User: Which surface of the target does this minibinder cover? The target is bacterial peptide deformylase 1, and the binder has 94 residues.

Target sequence: MAIRNLRFNDDEILRKKCRVVDDINDRIKVLVEDMIETMYENNGVGLASPQVGILKRIFVVDAMDGAGSRVFINPEILEKSGEQTDEEGCLSLPGRHKPVKRANKIKIKALDVNGNEFVLDAEGFLARAIQHEYDHLEGVLFIDHEL

Starting binder: SAEAERRRRAREFIREAERMIRELERFIRELERIPPSPERDRLLRLIRQFVGFLKRKVREIRAGRLARFFNLFDLESVFRFLRKRARELLRRNQ

Advisor: Mostly loops. The binder's second helix lies against target M64 and D65, its third covers target G44, V45, E87 to G89, H97 and the helical residue F125, and several binder side chains gather around target N43. All structures and binding changes here come from a model's predictions for each variant, and none is measured.

User: Each step builds on the best design so far, the parent sequence. I'm worried the first mutation, L75->H, might wreck binding. Should I be?

Advisor: Yes, binding is predicted to worsen. L75, in the third helix, rests against target N43, and with histidine the binder can't be placed reliably. A polar ring may be a poor substitute for leucine, but there are no dependable contacts to check that against.

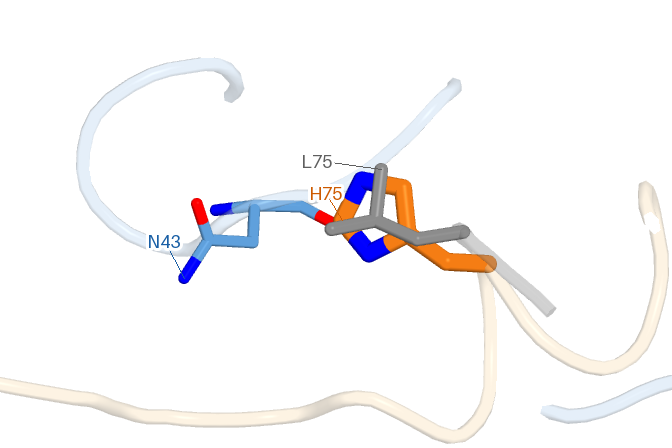
L75->H beside target N43, with the old side chain gray, the new one orange and target residues blue. Each close-up shows one of several predicted models, with close polar atoms joined by dashes; the text follows the consensus of the predictions, so the two can differ.

User: Would D74->A with S77->N help or hurt the interaction?

Advisor: Hurt, by the prediction. In the third helix, D74 touches target G44 and V45 and hydrogen bonds to the V45 backbone, while S77 meets target F125. The variant's position is uncertain. Alanine cannot make that side-chain bond and asparagine needs more room than serine, so either could be responsible.

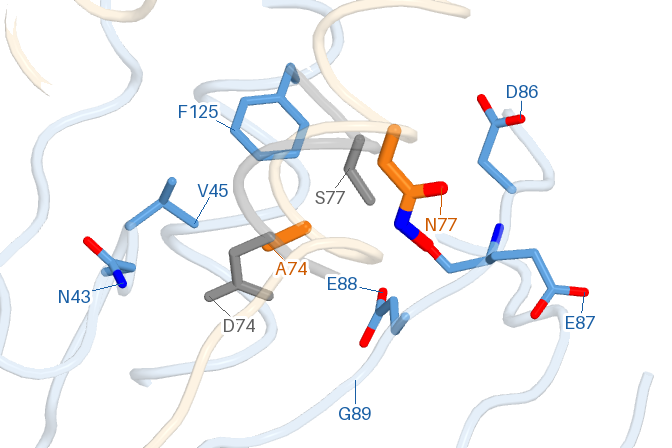
D74->A and S77->N, with target residues including V45, G89 and F125.

User: Does Q49->Y weaken or strengthen binding?

Advisor: It strengthens predicted binding greatly. Q49, in the second helix, only grazes target D65 and G66, whereas tyrosine settles against both and reaches M64. Its broad ring probably covers this loop better than a flexible amide does. Y49 joins the parent sequence.

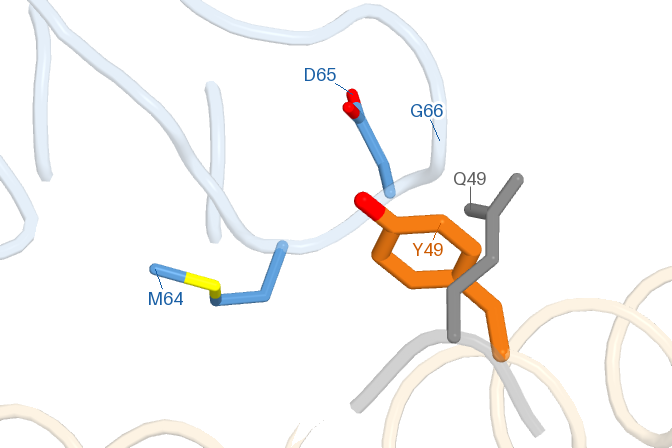
Q49->Y with target M64, D65 and G66.

User: Should I worry that F13->S might ruin binding?

Advisor: No, it seems to leave predicted binding alone. F13, in the first helix, leans on target N43, and serine makes no lasting contact. Binder N71 also loses target L91, but binder L72 now meets N43, which may compensate. The parent sequence keeps F13.

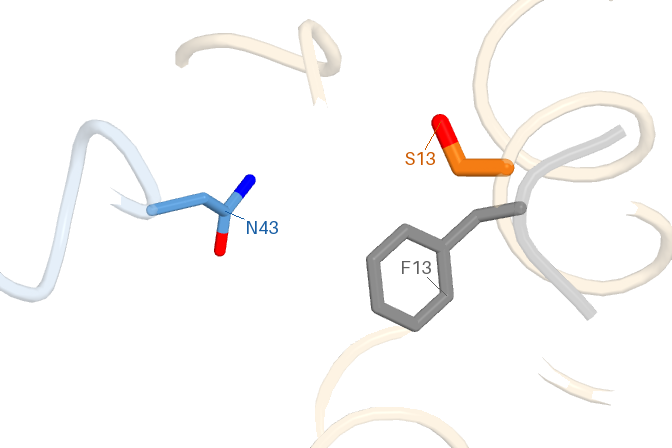
F13->S with target N43.

User: Would Y49->F plus R68->Y help or hurt?

Advisor: They are predicted to hurt. F49 keeps target M64 and G66 but loses D65, suggesting a role for the tyrosine hydroxyl. In the binder's loop, R68 has a backbone hydrogen bond to target E41, while Y68 has no stable contact. Binder N71 gains a bond to the target N43 backbone, apparently too little to compensate. Either mutation could carry the cost.

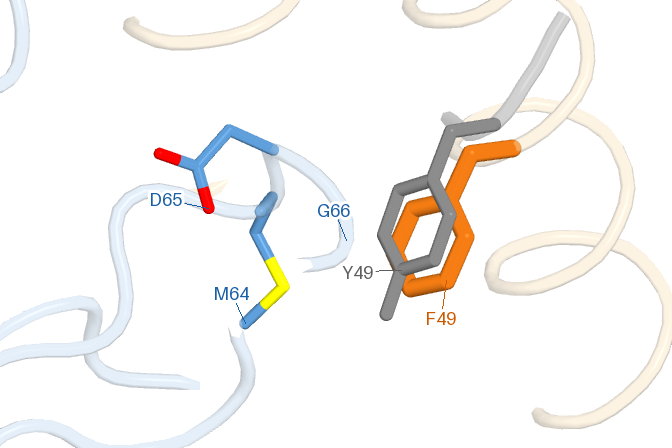
Y49->F with target M64, D65 and G66.

User: Does F70->V with D74->N weaken or strengthen binding?

Advisor: Weakens, in the model. Loop position 70 only brushes target N43 with either side chain. N74 keeps target G44 but loses the packing and backbone hydrogen bond at V45, and binder N71 loses target L91. Asparagine is about aspartate's size, so the missing charge is a plausible cause, though this step doesn't isolate it.

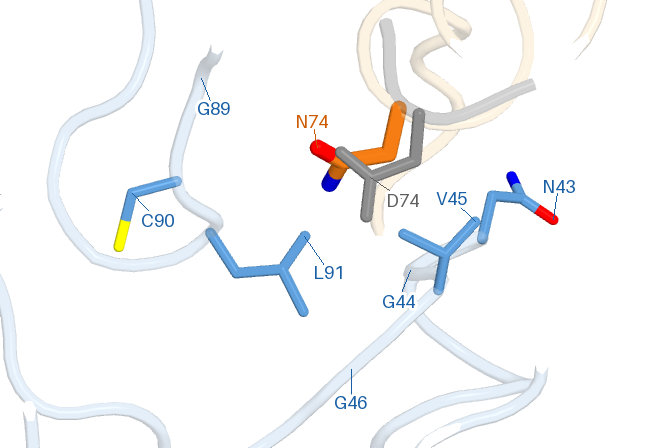
D74->N with target N43 to G46 and G89 to L91.

User: I'm worried about Y49->W together with D74->L. Should I be?

Advisor: Yes, predicted binding falls sharply. W49 touches target M64 and G66 but misses D65. L74 lies against target G44, G89 and L91, giving up V45 and its hydrogen bond. Binder N71 and F73 also lose target L91 and E87, respectively. Leucine may be covering backbone groups that need a polar partner, with tryptophan possibly adding to the loss.

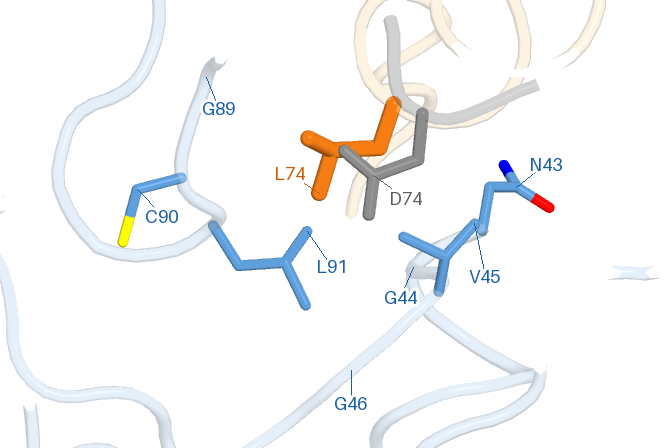
D74->L with target N43 to G46 and G89 to L91.

User: Would F13->E and K84->S help or hurt the interaction?

Advisor: Hurt, as computed. E13 loses the contact with target N43, and S84, in the third helix, loses lysine's faint touch on target T85. Binder F69 and F81 also come away from target N42 and G124. Since serine is tolerated at 13, losing the ring alone is an unlikely explanation. The shift toward negative charge might matter.

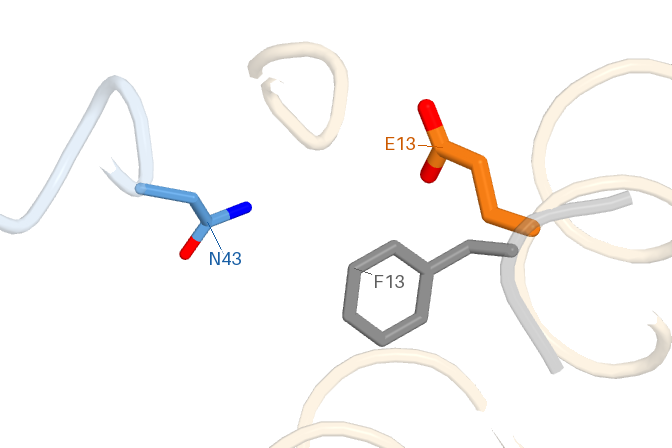
F13->E with target N43.

User: Does V78->A weaken or strengthen binding?

Advisor: It weakens modelled binding a great deal. V78, in the third helix, spans target M64 and F125, and alanine reaches only F125. This mutation stands alone, so the cost belongs to position 78. Valine's branches probably fill a hydrophobic space between those target side chains.

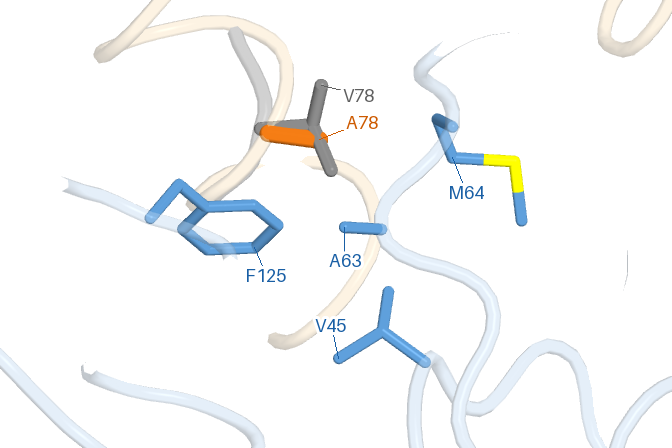
V78->A with target V45, A63, M64 and F125.

User: Could N71->Y with D74->Y wreck binding?

Advisor: Yes, the prediction is much worse. In the binder's loop, N71 has a backbone hydrogen bond to target N43 and touches L91, while Y71 merely skims N43. Y74 loses target V45 but contacts N43, G44 and G89 to L91, hydrogen bonding to the C90 and L91 backbones. A wider footprint is thus no guarantee: the losses at 71 or the missing acid at 74 may outweigh it.

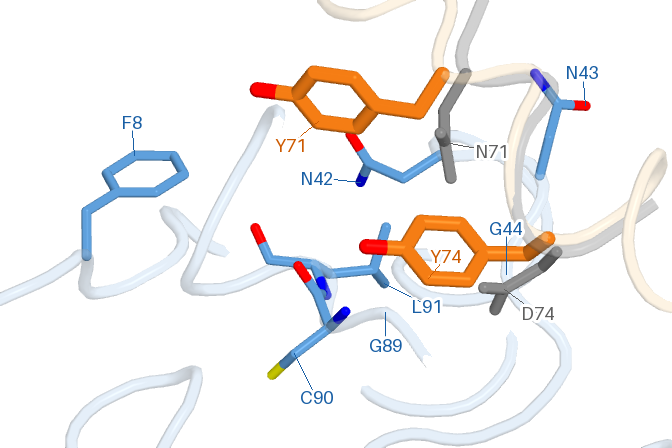
N71->Y and D74->Y, with target residues including N43, G44, C90 and L91.

User: Would K57->L paired with D74->L help or hurt?

Advisor: It is expected to hurt badly. K57, in the second helix, hydrogen bonds to target N43, which L57 hardly reaches. L74 again trades the bond to target V45 for packing against G89 and L91, keeping G44. Both mutations remove polar partners from the same target loop, and their shares can't be separated.

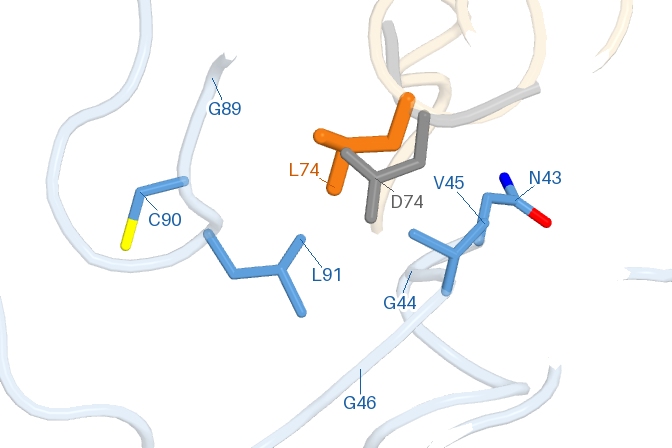
D74->L with target residues including G44, V45, G89 and L91.

User: Does F13->K with F50->L weaken or strengthen binding?

Advisor: Weakens, by a large predicted margin. K13 loses target N43, L50 in the second helix loses phenylalanine's contact with target M64, and binder N71 loses target L91. Leucine may be too short to reach the methionine. The tolerance for serine at 13 points toward F50, although lysine's charge could also contribute.

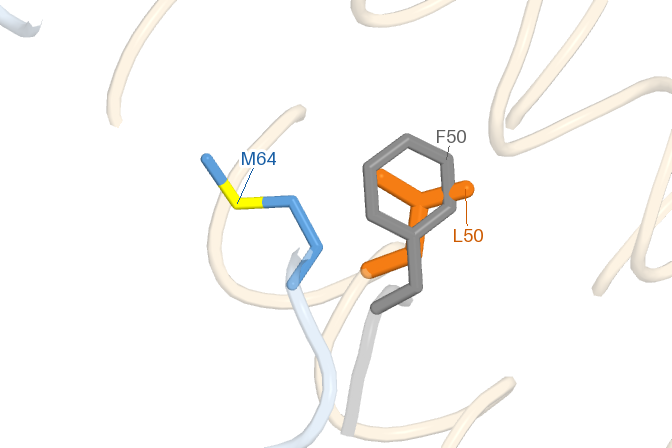
F50->L with target M64.

User: I'm worried F73->D plus D74->E might wreck binding. Should I be?

Advisor: No, predicted binding improves greatly. F73, in the third helix, lies on target E87 to G89 and H97. D73 keeps H97 and hydrogen bonds to it and to the target G95 backbone. E74 retains aspartate's contacts, adds packing on target C90 and L91, and bonds to the G46 and L91 backbones. Its extra carbon probably brings the carboxylate within reach of more backbone amides, despite the like charge of target E133 nearby.

Binder N71 loses target L91, but binder F69 gains target E41 and N43, and binder S77 bonds to the target G89 backbone. The credit belongs to the pair, and both enter the parent sequence.

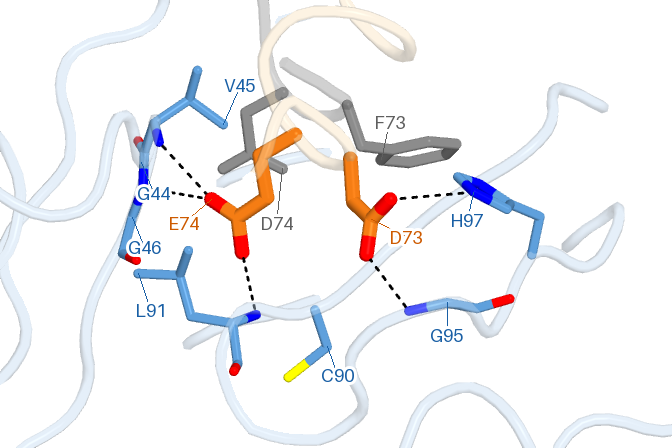
F73->D and D74->E with target G44 to G46, C90, L91, G95 and H97.

User: Would F69->S with F81->W help or hurt?

Advisor: Help, according to the model. In the third helix, W81 keeps phenylalanine's contacts with target G124 and F125, adds D86 and hydrogen bonds to Q84, plausibly because its ring is larger and carries an NH. In the loop, S69 keeps target N42 and its backbone bond to N43 but releases E41, while binder R68 now rests on target E41 and I3. Either mutation may contribute, and both are carried forward.

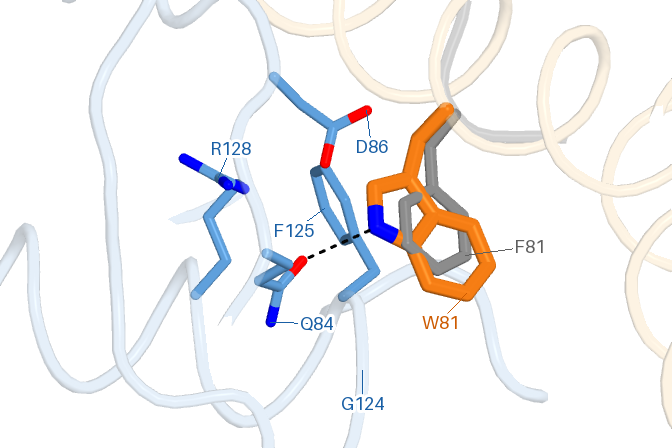
F81->W with target Q84, D86, G124, F125 and R128.

User: Does S77->K weaken or strengthen binding?

Advisor: It weakens computed binding severely. Serine's hydrogen bond to the target G89 backbone disappears, and lysine finds no steady partner. Binder F13, R68 and S69 also lose target N43, I3 and N42, respectively. The long side chain may not fit, shifting the binder.

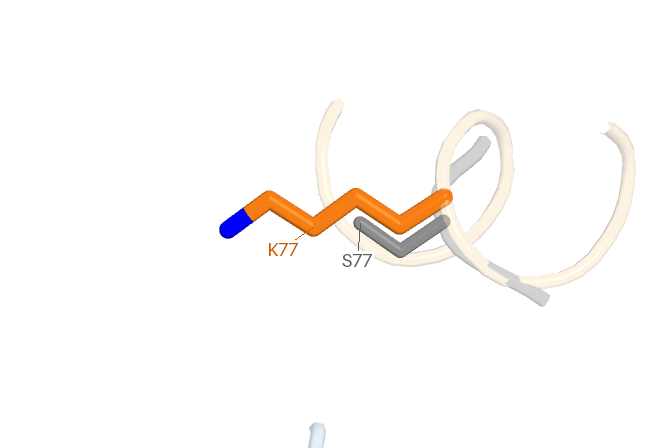
S77->K, with the old binder laid onto the new pose and no target residue close enough to draw.

User: Should I be worried about F50->I with R85->P?

Advisor: Yes, binding is predicted to be far worse. In the parent sequence, F50 touches target M64 and R85 forms a salt bridge with target D86. The variant has no trustworthy placement, so its contacts can't explain the result. Proline removes the charge and may disrupt the third helix, while isoleucine may fall short of M64.

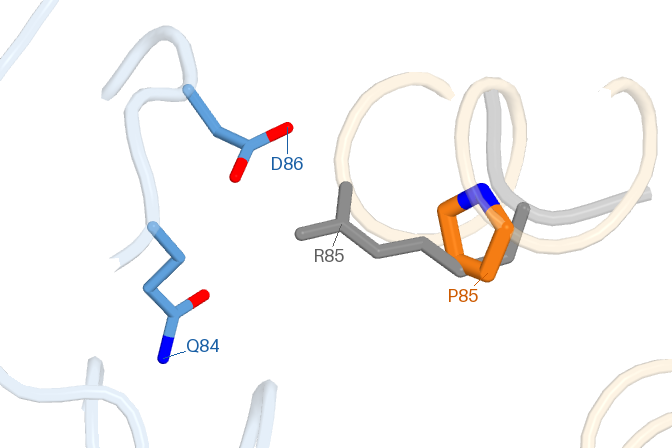
R85->P with target Q84 and D86, the variant laid onto the earlier design's pose.

User: Which design comes out best overall?

Advisor: The one carrying Q49->Y, F69->S, F73->D, D74->E and F81->W. It is predicted to bind far better than the start, with a confidently modelled interface.

Its sequence: SAEAERRRRAREFIREAERMIRELERFIRELERIPPSPERDRLLRLIRYFVGFLKRKVREIRAGRLARSFNLDELESVFRWLRKRARELLRRNQ

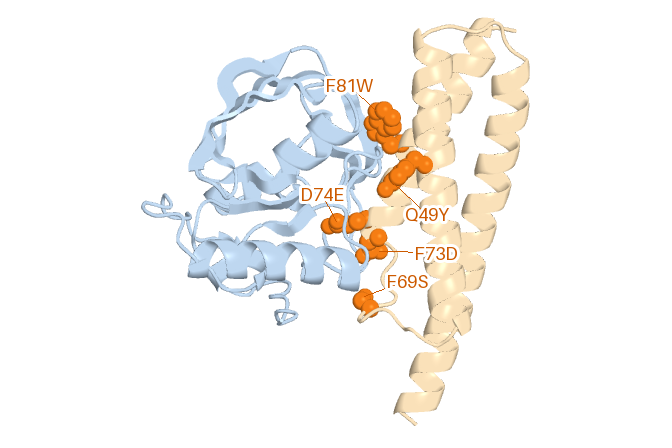
The whole final complex, with the target pale blue, the binder pale orange and side chains that differ from the start as orange spheres.

User: So what does this target want from a binder?

Advisor: The predictions favor close packing around target M64 and F125. The clearest evidence is for tyrosine at binder position 49 and valine at 78, accompanied by phenylalanines at 50 and 53 and tryptophan at 81.

Along the target's loops they favor polar partners: binder E74 for the V45, G46 and L91 backbones, D73 for G95 and H97, a small S77 for G89, and K57 for N43. Apart from position 77, that evidence comes from paired mutations. Binder R80 adds a modelled salt bridge to target E87, as binder K84 and R85 do to target D86, while position 13 tolerates serine.

They argue against shrinking V78 or placing lysine at 77 or histidine at 75. With less certainty about the individual cause, they also disfavor uncharged residues at 74, other aromatics at 49, aliphatic replacements for F50 and proline in the third helix.